Mutating a nanobody against a DUF1491 family protein

The nanobody covered a surface of a DUF1491 family protein from Hyphomicrobiales where helix and strand residues formed a patch of aromatic and aliphatic side chains, with several charged groups among them. The structures and the effects on binding described here were all computed, and none was measured.

The target sequence was: MRITSELFVSQLMRRVFNDGGFAAVERKGAESAGAIYIVTRDRLGQVTLYAPAFQSLVEESGTRAFVREAQTEEVEFRARFEREARFDPDFWLVEIETSEPEKYLEILEA

The starting nanobody, numbered sequentially rather than by an antibody scheme, was: QVQLVESGGGSVQAGGSLRLSCAASGKTSSIKTMGWFRQAPGKEREGVAALLVGIDFTYYADSVKGRFTVSLDNAKNTVYLQMNSLKPEDTALYYCAASTKYSIKRLMNGNADYWGQGTQVTVSA

A model of the two together, with the target as the first chain:
Amino acid sequence: MRITSELFVSQLMRRVFNDGGFAAVERKGAESAGAIYIVTRDRLGQVTLYAPAFQSLVEESGTRAFVREAQTEEVEFRARFEREARFDPDFWLVEIETSEPEKYLEILEA
Amino acid sequence: QVQLVESGGGSVQAGGSLRLSCAASGKTSSIKTMGWFRQAPGKEREGVAALLVGIDFTYYADSVKGRFTVSLDNAKNTVYLQMNSLKPEDTALYYCAASTKYSIKRLMNGNADYWGQGTQVTVSA
């Protein structure tokens, strides 16, 4: 059984904070089942997006899997999600500050 | 605009308890993070505790963890700081703060959009 989106986000944030990192919710989505997008930023302002895998399986483990997308500029990233919000107002957008996103996320190869 | 008004400060002996309140009014739907800061004479202001509005996540400074509890009454737009097992080093002016961002880091770095006037807490030995 998969945990709620809000619980996944709060647990993710706790793990990052416990390791001395930081996390922020850039957009709060639907509590129970909103799609979860994770973002990291480098020091040059490049954005890496971790999108929900289309084959994200509902397994007994309760984990969610993500696919890493190509880096983009901040302005292009913002424009994507302004458009997305018109069609799906329920998604989550969460930033984590870490050099090791794979420590916290199950990342599938594209 | 958002206005924050603290209450509940006072004097107490070490080991005692106080509950601070911070009532928010105005455009309160814009508030995403709320928290408490304190400043003792001659020291820099420091973040004490914070919570995210609508997300079950709280943060505490190490110096108060286990003794202080932050909570929110959404219906009253009021955040509380329950302070137990108070020590003389807890003596400070306590401020309520709020941010329009869901970021504990931003708030604890002092990047709040709104501040209260402060309420004095004095803990005697």

Two binder loops made the starting interface. In CDR2, L52, F57 and Y59 lay against the helical part of the target, I55 reached target V25, K28 and W92, and D56 and T58 made backbone hydrogen bonds. In CDR3, Y102 ran alongside target V25, I104 met target F17, and K105 contacted target F22 and E97. Each design was made from the current lead, the best sequence up to that point, and compared with it.

Per the model, the first mutation, I55T, sharply lowered affinity for the target. The isoleucine had rested against target V25, K28 and W92, and with threonine the nanobody could not be placed reliably. A smaller side chain carrying a hydroxyl was probably a poor partner for a valine, a tryptophan and the hydrocarbon stem of a lysine.

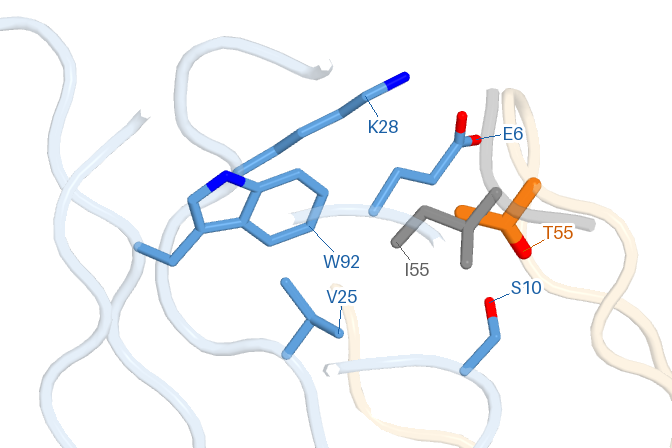
Binder I55T, with the old side chain in gray, the new one in orange and target residues including V25, K28 and W92 in blue. These views use one predicted model apiece and draw its polar contacts as dashes; a bond that most other predictions lack is treated as absent in the text.

As a variant of the starting sequence, I104L was predicted to be a much weaker binder. This CDR3 isoleucine had leaned on target F17, and the leucine design had no well-defined binding mode. The two residues are isomers, so I suspect that the position of the branch mattered more than hydrophobicity.

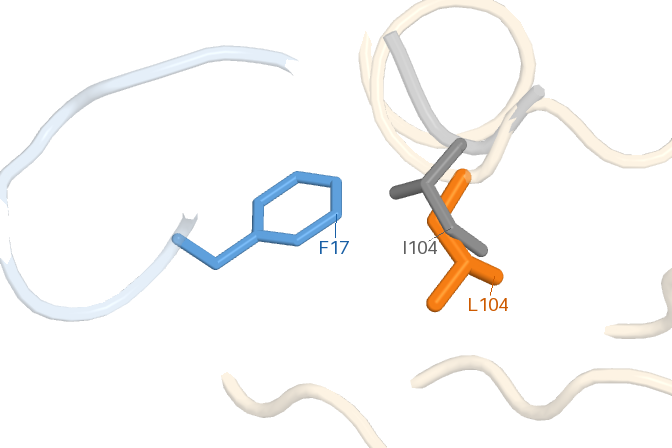
Binder I104L beside target F17.

Next came K105F, which greatly worsened modelled binding. The lysine had done two jobs, lying against target F22 and forming a salt bridge with target E97. Phenylalanine could in principle do the first but has no charge for the second, and no dependable complex emerged.

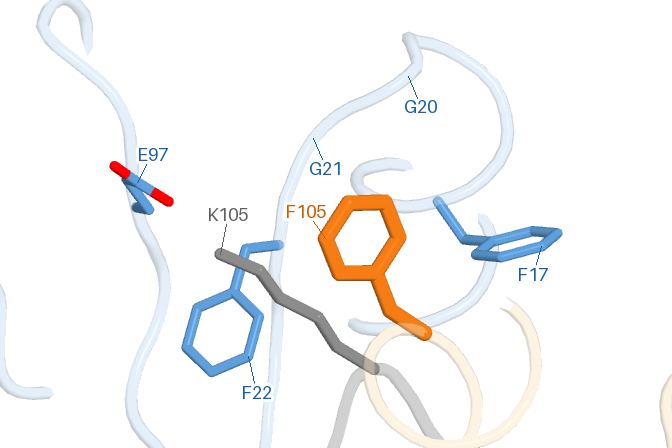
Binder K105F with target F17, F22 and E97.

The Y59I mutation in CDR2 strongly reduced predicted affinity. The tyrosine had sat against target F17, and its replacement left the docking uncertain. A short, branched side chain may have been unable to reproduce the broad contact available between two aromatic rings.

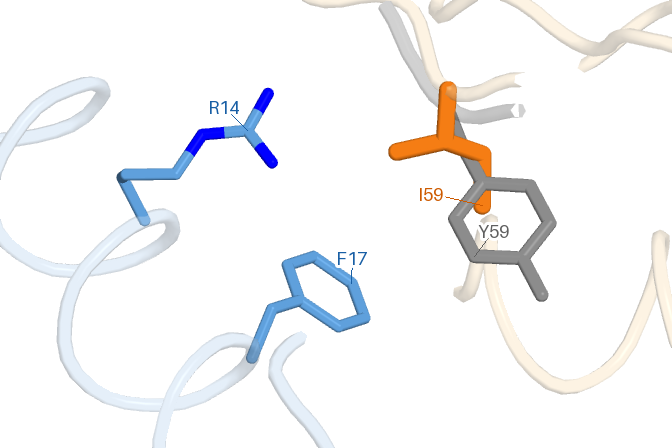
Binder Y59I with target R14 and F17.

According to the model, Y102W in CDR3 boosted affinity, and this design became the current lead. Like the tyrosine, the tryptophan made a backbone-to-backbone hydrogen bond with target V25 and lay against target V25 and K28. The larger ring may have covered them more fully, but the unchanged contacts did not explain the gain.

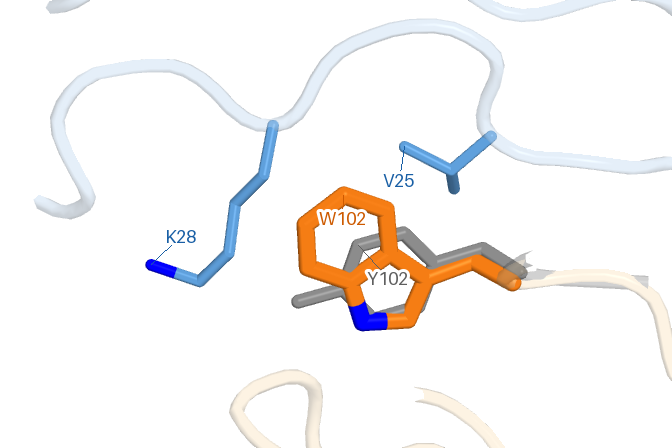
Binder Y102W with target V25 and K28.

Built on the lead that now carried W102, I55A was a far weaker binder in the prediction. Alanine offers only a methyl group where isoleucine had spanned target V25, K28 and W92, and the model found no convincing arrangement. As with threonine, lost nonpolar bulk was the likely cause.

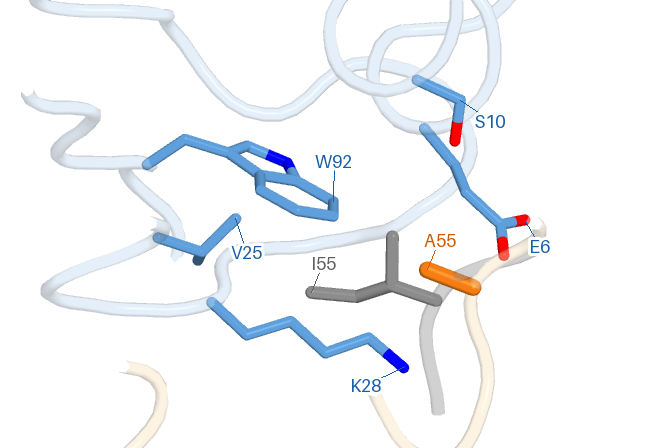
Binder I55A with target V25, K28 and W92.

Consider I55L+F57M, which made computed binding much worse. In the current lead, I55 touched target V25, K28 and W92, while F57 spread over target S10, M13, R14 and F17. Both replacements were hydrophobic, yet the complex became ill defined. Shape seemed to matter, though the loss could not be assigned to either mutation.

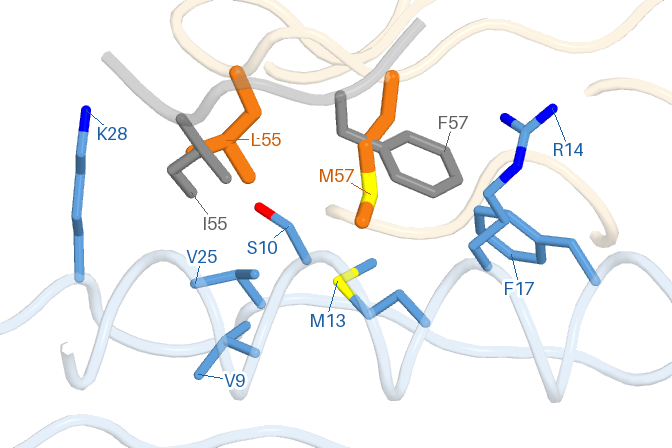
Binder I55L+F57M with target S10, M13, R14, F17, V25 and K28.

The G54W+D56Y pair in CDR2 cut predicted affinity severely. G54 had only grazed target K28, and D56 had made a backbone hydrogen bond to target E6. Two large rings might have crowded the loop, or losing glycine might have altered its turn, but there was no trustworthy structure to decide between these ideas.

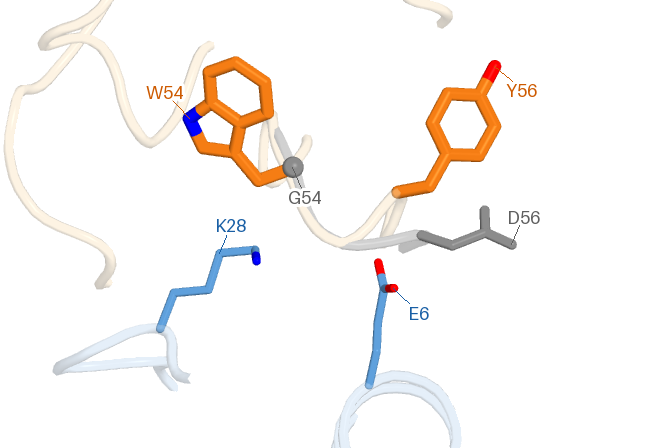
Binder G54W+D56Y with target E6 and K28.

In the model, K105M lowered affinity by a wide margin, leaving the nanobody without a settled position. Methionine resembles the lysine stem that lay on target F22 but cannot form the salt bridge to target E97. That so similar a shape fared badly pointed to the importance of the charge.

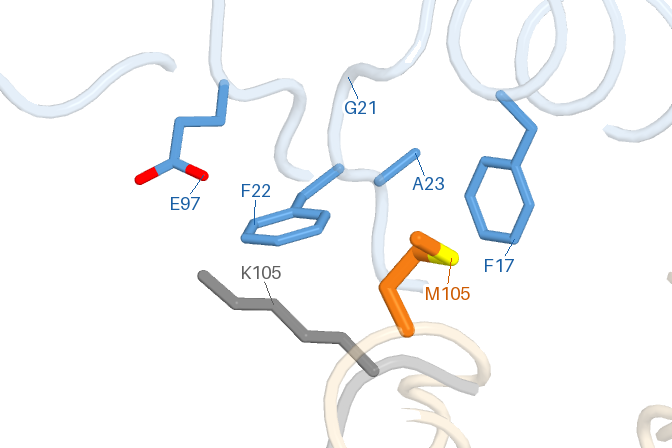
Binder K105M with target F17, F22 and E97.

As a variant of the current lead, K105G was expected to bind far more weakly. Glycine kept only a glancing contact with target F22, and the salt bridge to target E97 was gone. Binder D56 gained a backbone hydrogen bond to target S10, which apparently could not make up for the missing side chain.

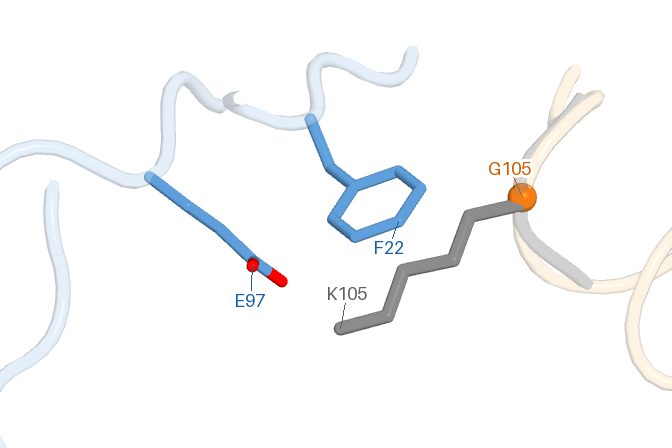
Binder K105G with target F22 and E97.

Then came I55R+Y59F, which markedly worsened predicted binding and gave no credible complex. Arginine brought a charge to where isoleucine had met target V25, K28 and W92, while phenylalanine removed the hydroxyl from the ring beside target F17. The arginine looked the harsher change, but neither was tried alone.

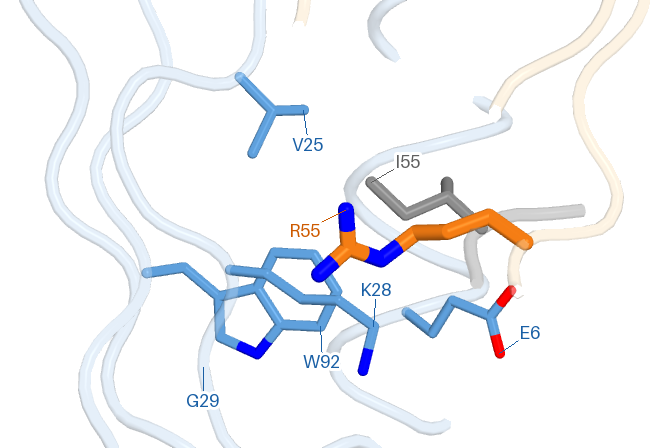
Binder I55R, laid onto the earlier design's pose, with target V25, K28 and W92.

The S103G+I104W combination in CDR3 greatly reduced computed affinity. S103 had just brushed target A24 and I104 had rested on target F17, whereas the new contacts could not be established. Glycine may have loosened the loop, tryptophan may have been too large, or both may have contributed.

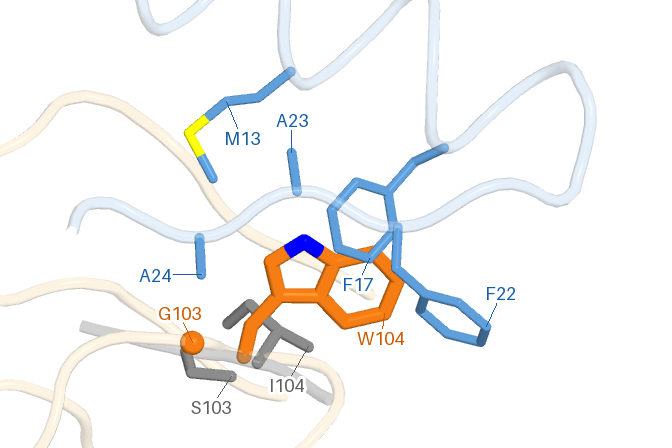
Binder S103G+I104W, laid onto the earlier design's pose, with target M13, F17, F22 and A24.

Per the model, I104V lowered affinity, though not drastically. Valine still lay against target F17, as isoleucine had. It keeps the branch at the beta carbon but is one carbon smaller, so it plausibly preserved the local geometry while burying less of the ring. That reading also fitted the larger loss with leucine, which branches farther out.

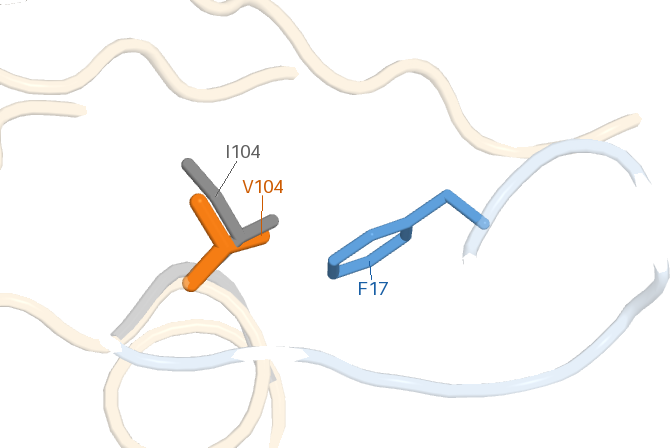
Binder I104V beside target F17.

Made from the same lead, T58R was predicted to be a much weaker binder. This CDR2 threonine had formed a backbone hydrogen bond with target R14, and the arginine design could not be docked with any certainty. Repulsion between the arginines was possible, as was a shift in the backbone once the beta-branched threonine was gone.

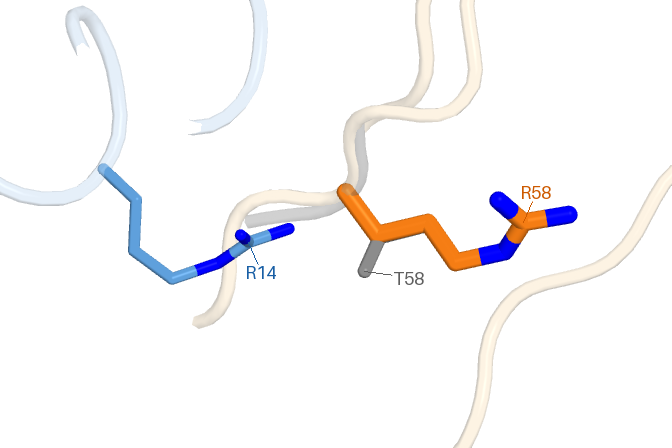
Binder T58R beside target R14.

Consider W102Y+S103D, which improved modelled binding and became the current lead. The restored tyrosine kept the main-chain hydrogen bond to target V25 and the packing against target V25 and K28. Aspartate settled against target A24, which serine had scarcely reached. Because the reversion left S103D as the only difference from the start, the gain over the starting sequence belonged to that mutation. Closer packing or a steadier loop may have been responsible, as no salt bridge appeared for the new charge.

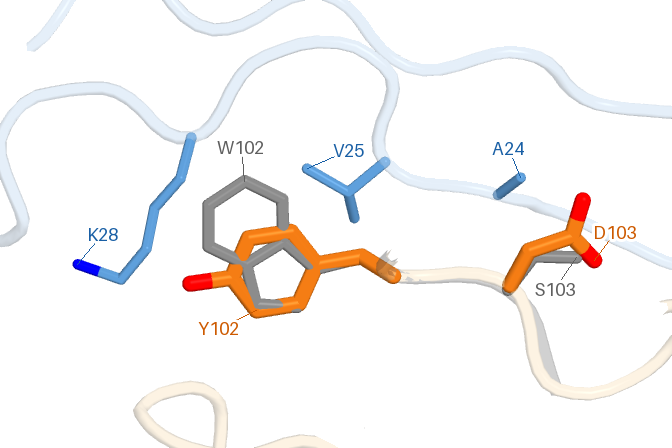
Binder W102Y+S103D with target A24, V25 and K28.

The K105W mutation, made on the lead with Y102 and D103, steeply reduced predicted affinity. Tryptophan still lay against target F22, and binder F57 picked up a contact with target S10, but the salt bridge to target E97 was lost. Packing alone seemed insufficient here, in line with the other uncharged replacements.

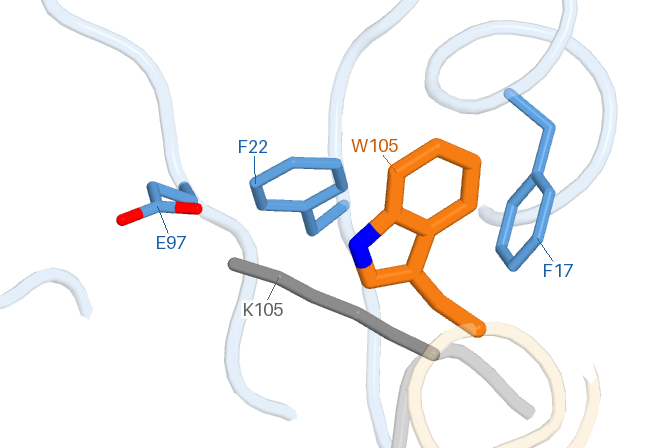
Binder K105W with target F17, F22 and E97.

By the model's estimate, T58D+Y102V lowered affinity drastically, and no clear binding mode remained. T58 had made its backbone hydrogen bond to target R14, and Y102 had paired with the backbone of target V25 while covering target V25 and K28. Aspartate may have disturbed CDR2, or valine may have been too small to replace the ring, but the two effects could not be separated.

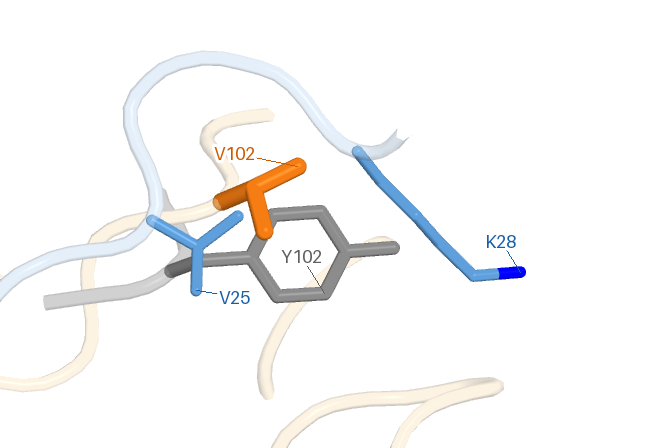
Binder Y102V with target V25 and K28.

The best design overall was the one produced by W102Y+S103D. It differed from the starting nanobody only by S103D, had a well-defined modelled interface, and was predicted to bind far better than the start.

Its sequence was: QVQLVESGGGSVQAGGSLRLSCAASGKTSSIKTMGWFRQAPGKEREGVAALLVGIDFTYYADSVKGRFTVSLDNAKNTVYLQMNSLKPEDTALYYCAASTKYDIKRLMNGNADYWGQGTQVTVSA

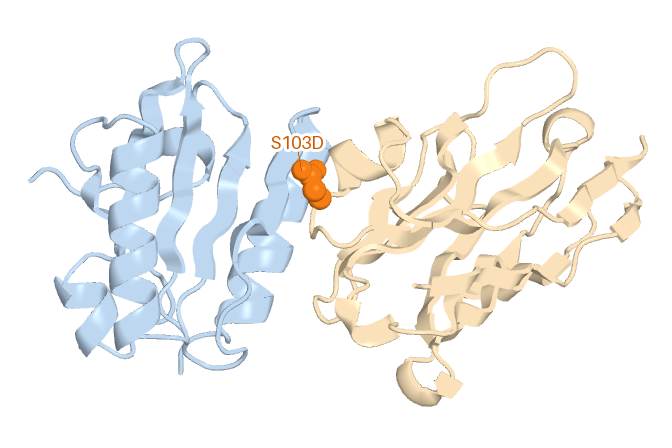
The whole final complex, with the target in pale blue, the binder in pale orange and the changed side chain, binder D103, as orange spheres.

Across these designs, the predictions favored closely fitted nonpolar side chains supported by specific polar contacts. In CDR2, that meant isoleucine at 55 against target V25, K28 and W92, tyrosine at 59 against target F17, and threonine at 58 with its backbone hydrogen bond to target R14. The best design also kept L52 on target M13, D56 bonded to target E6 and F57 across target M13, R14 and F17, although none of these binder positions was probed alone.

In CDR3, the predictions favored an aromatic residue at 102 beside target V25 and K28, aspartate at 103 against target A24, isoleucine at 104 on target F17, and lysine at 105 to serve both target F22 and E97. Tryptophan outperformed tyrosine at 102 next to serine but was never tried with D103. The changes to avoid, on this computed evidence, were shrinking binder I55, reshaping I104, trading the ring of Y59 for an aliphatic group, putting arginine at 58 and removing the charge of K105.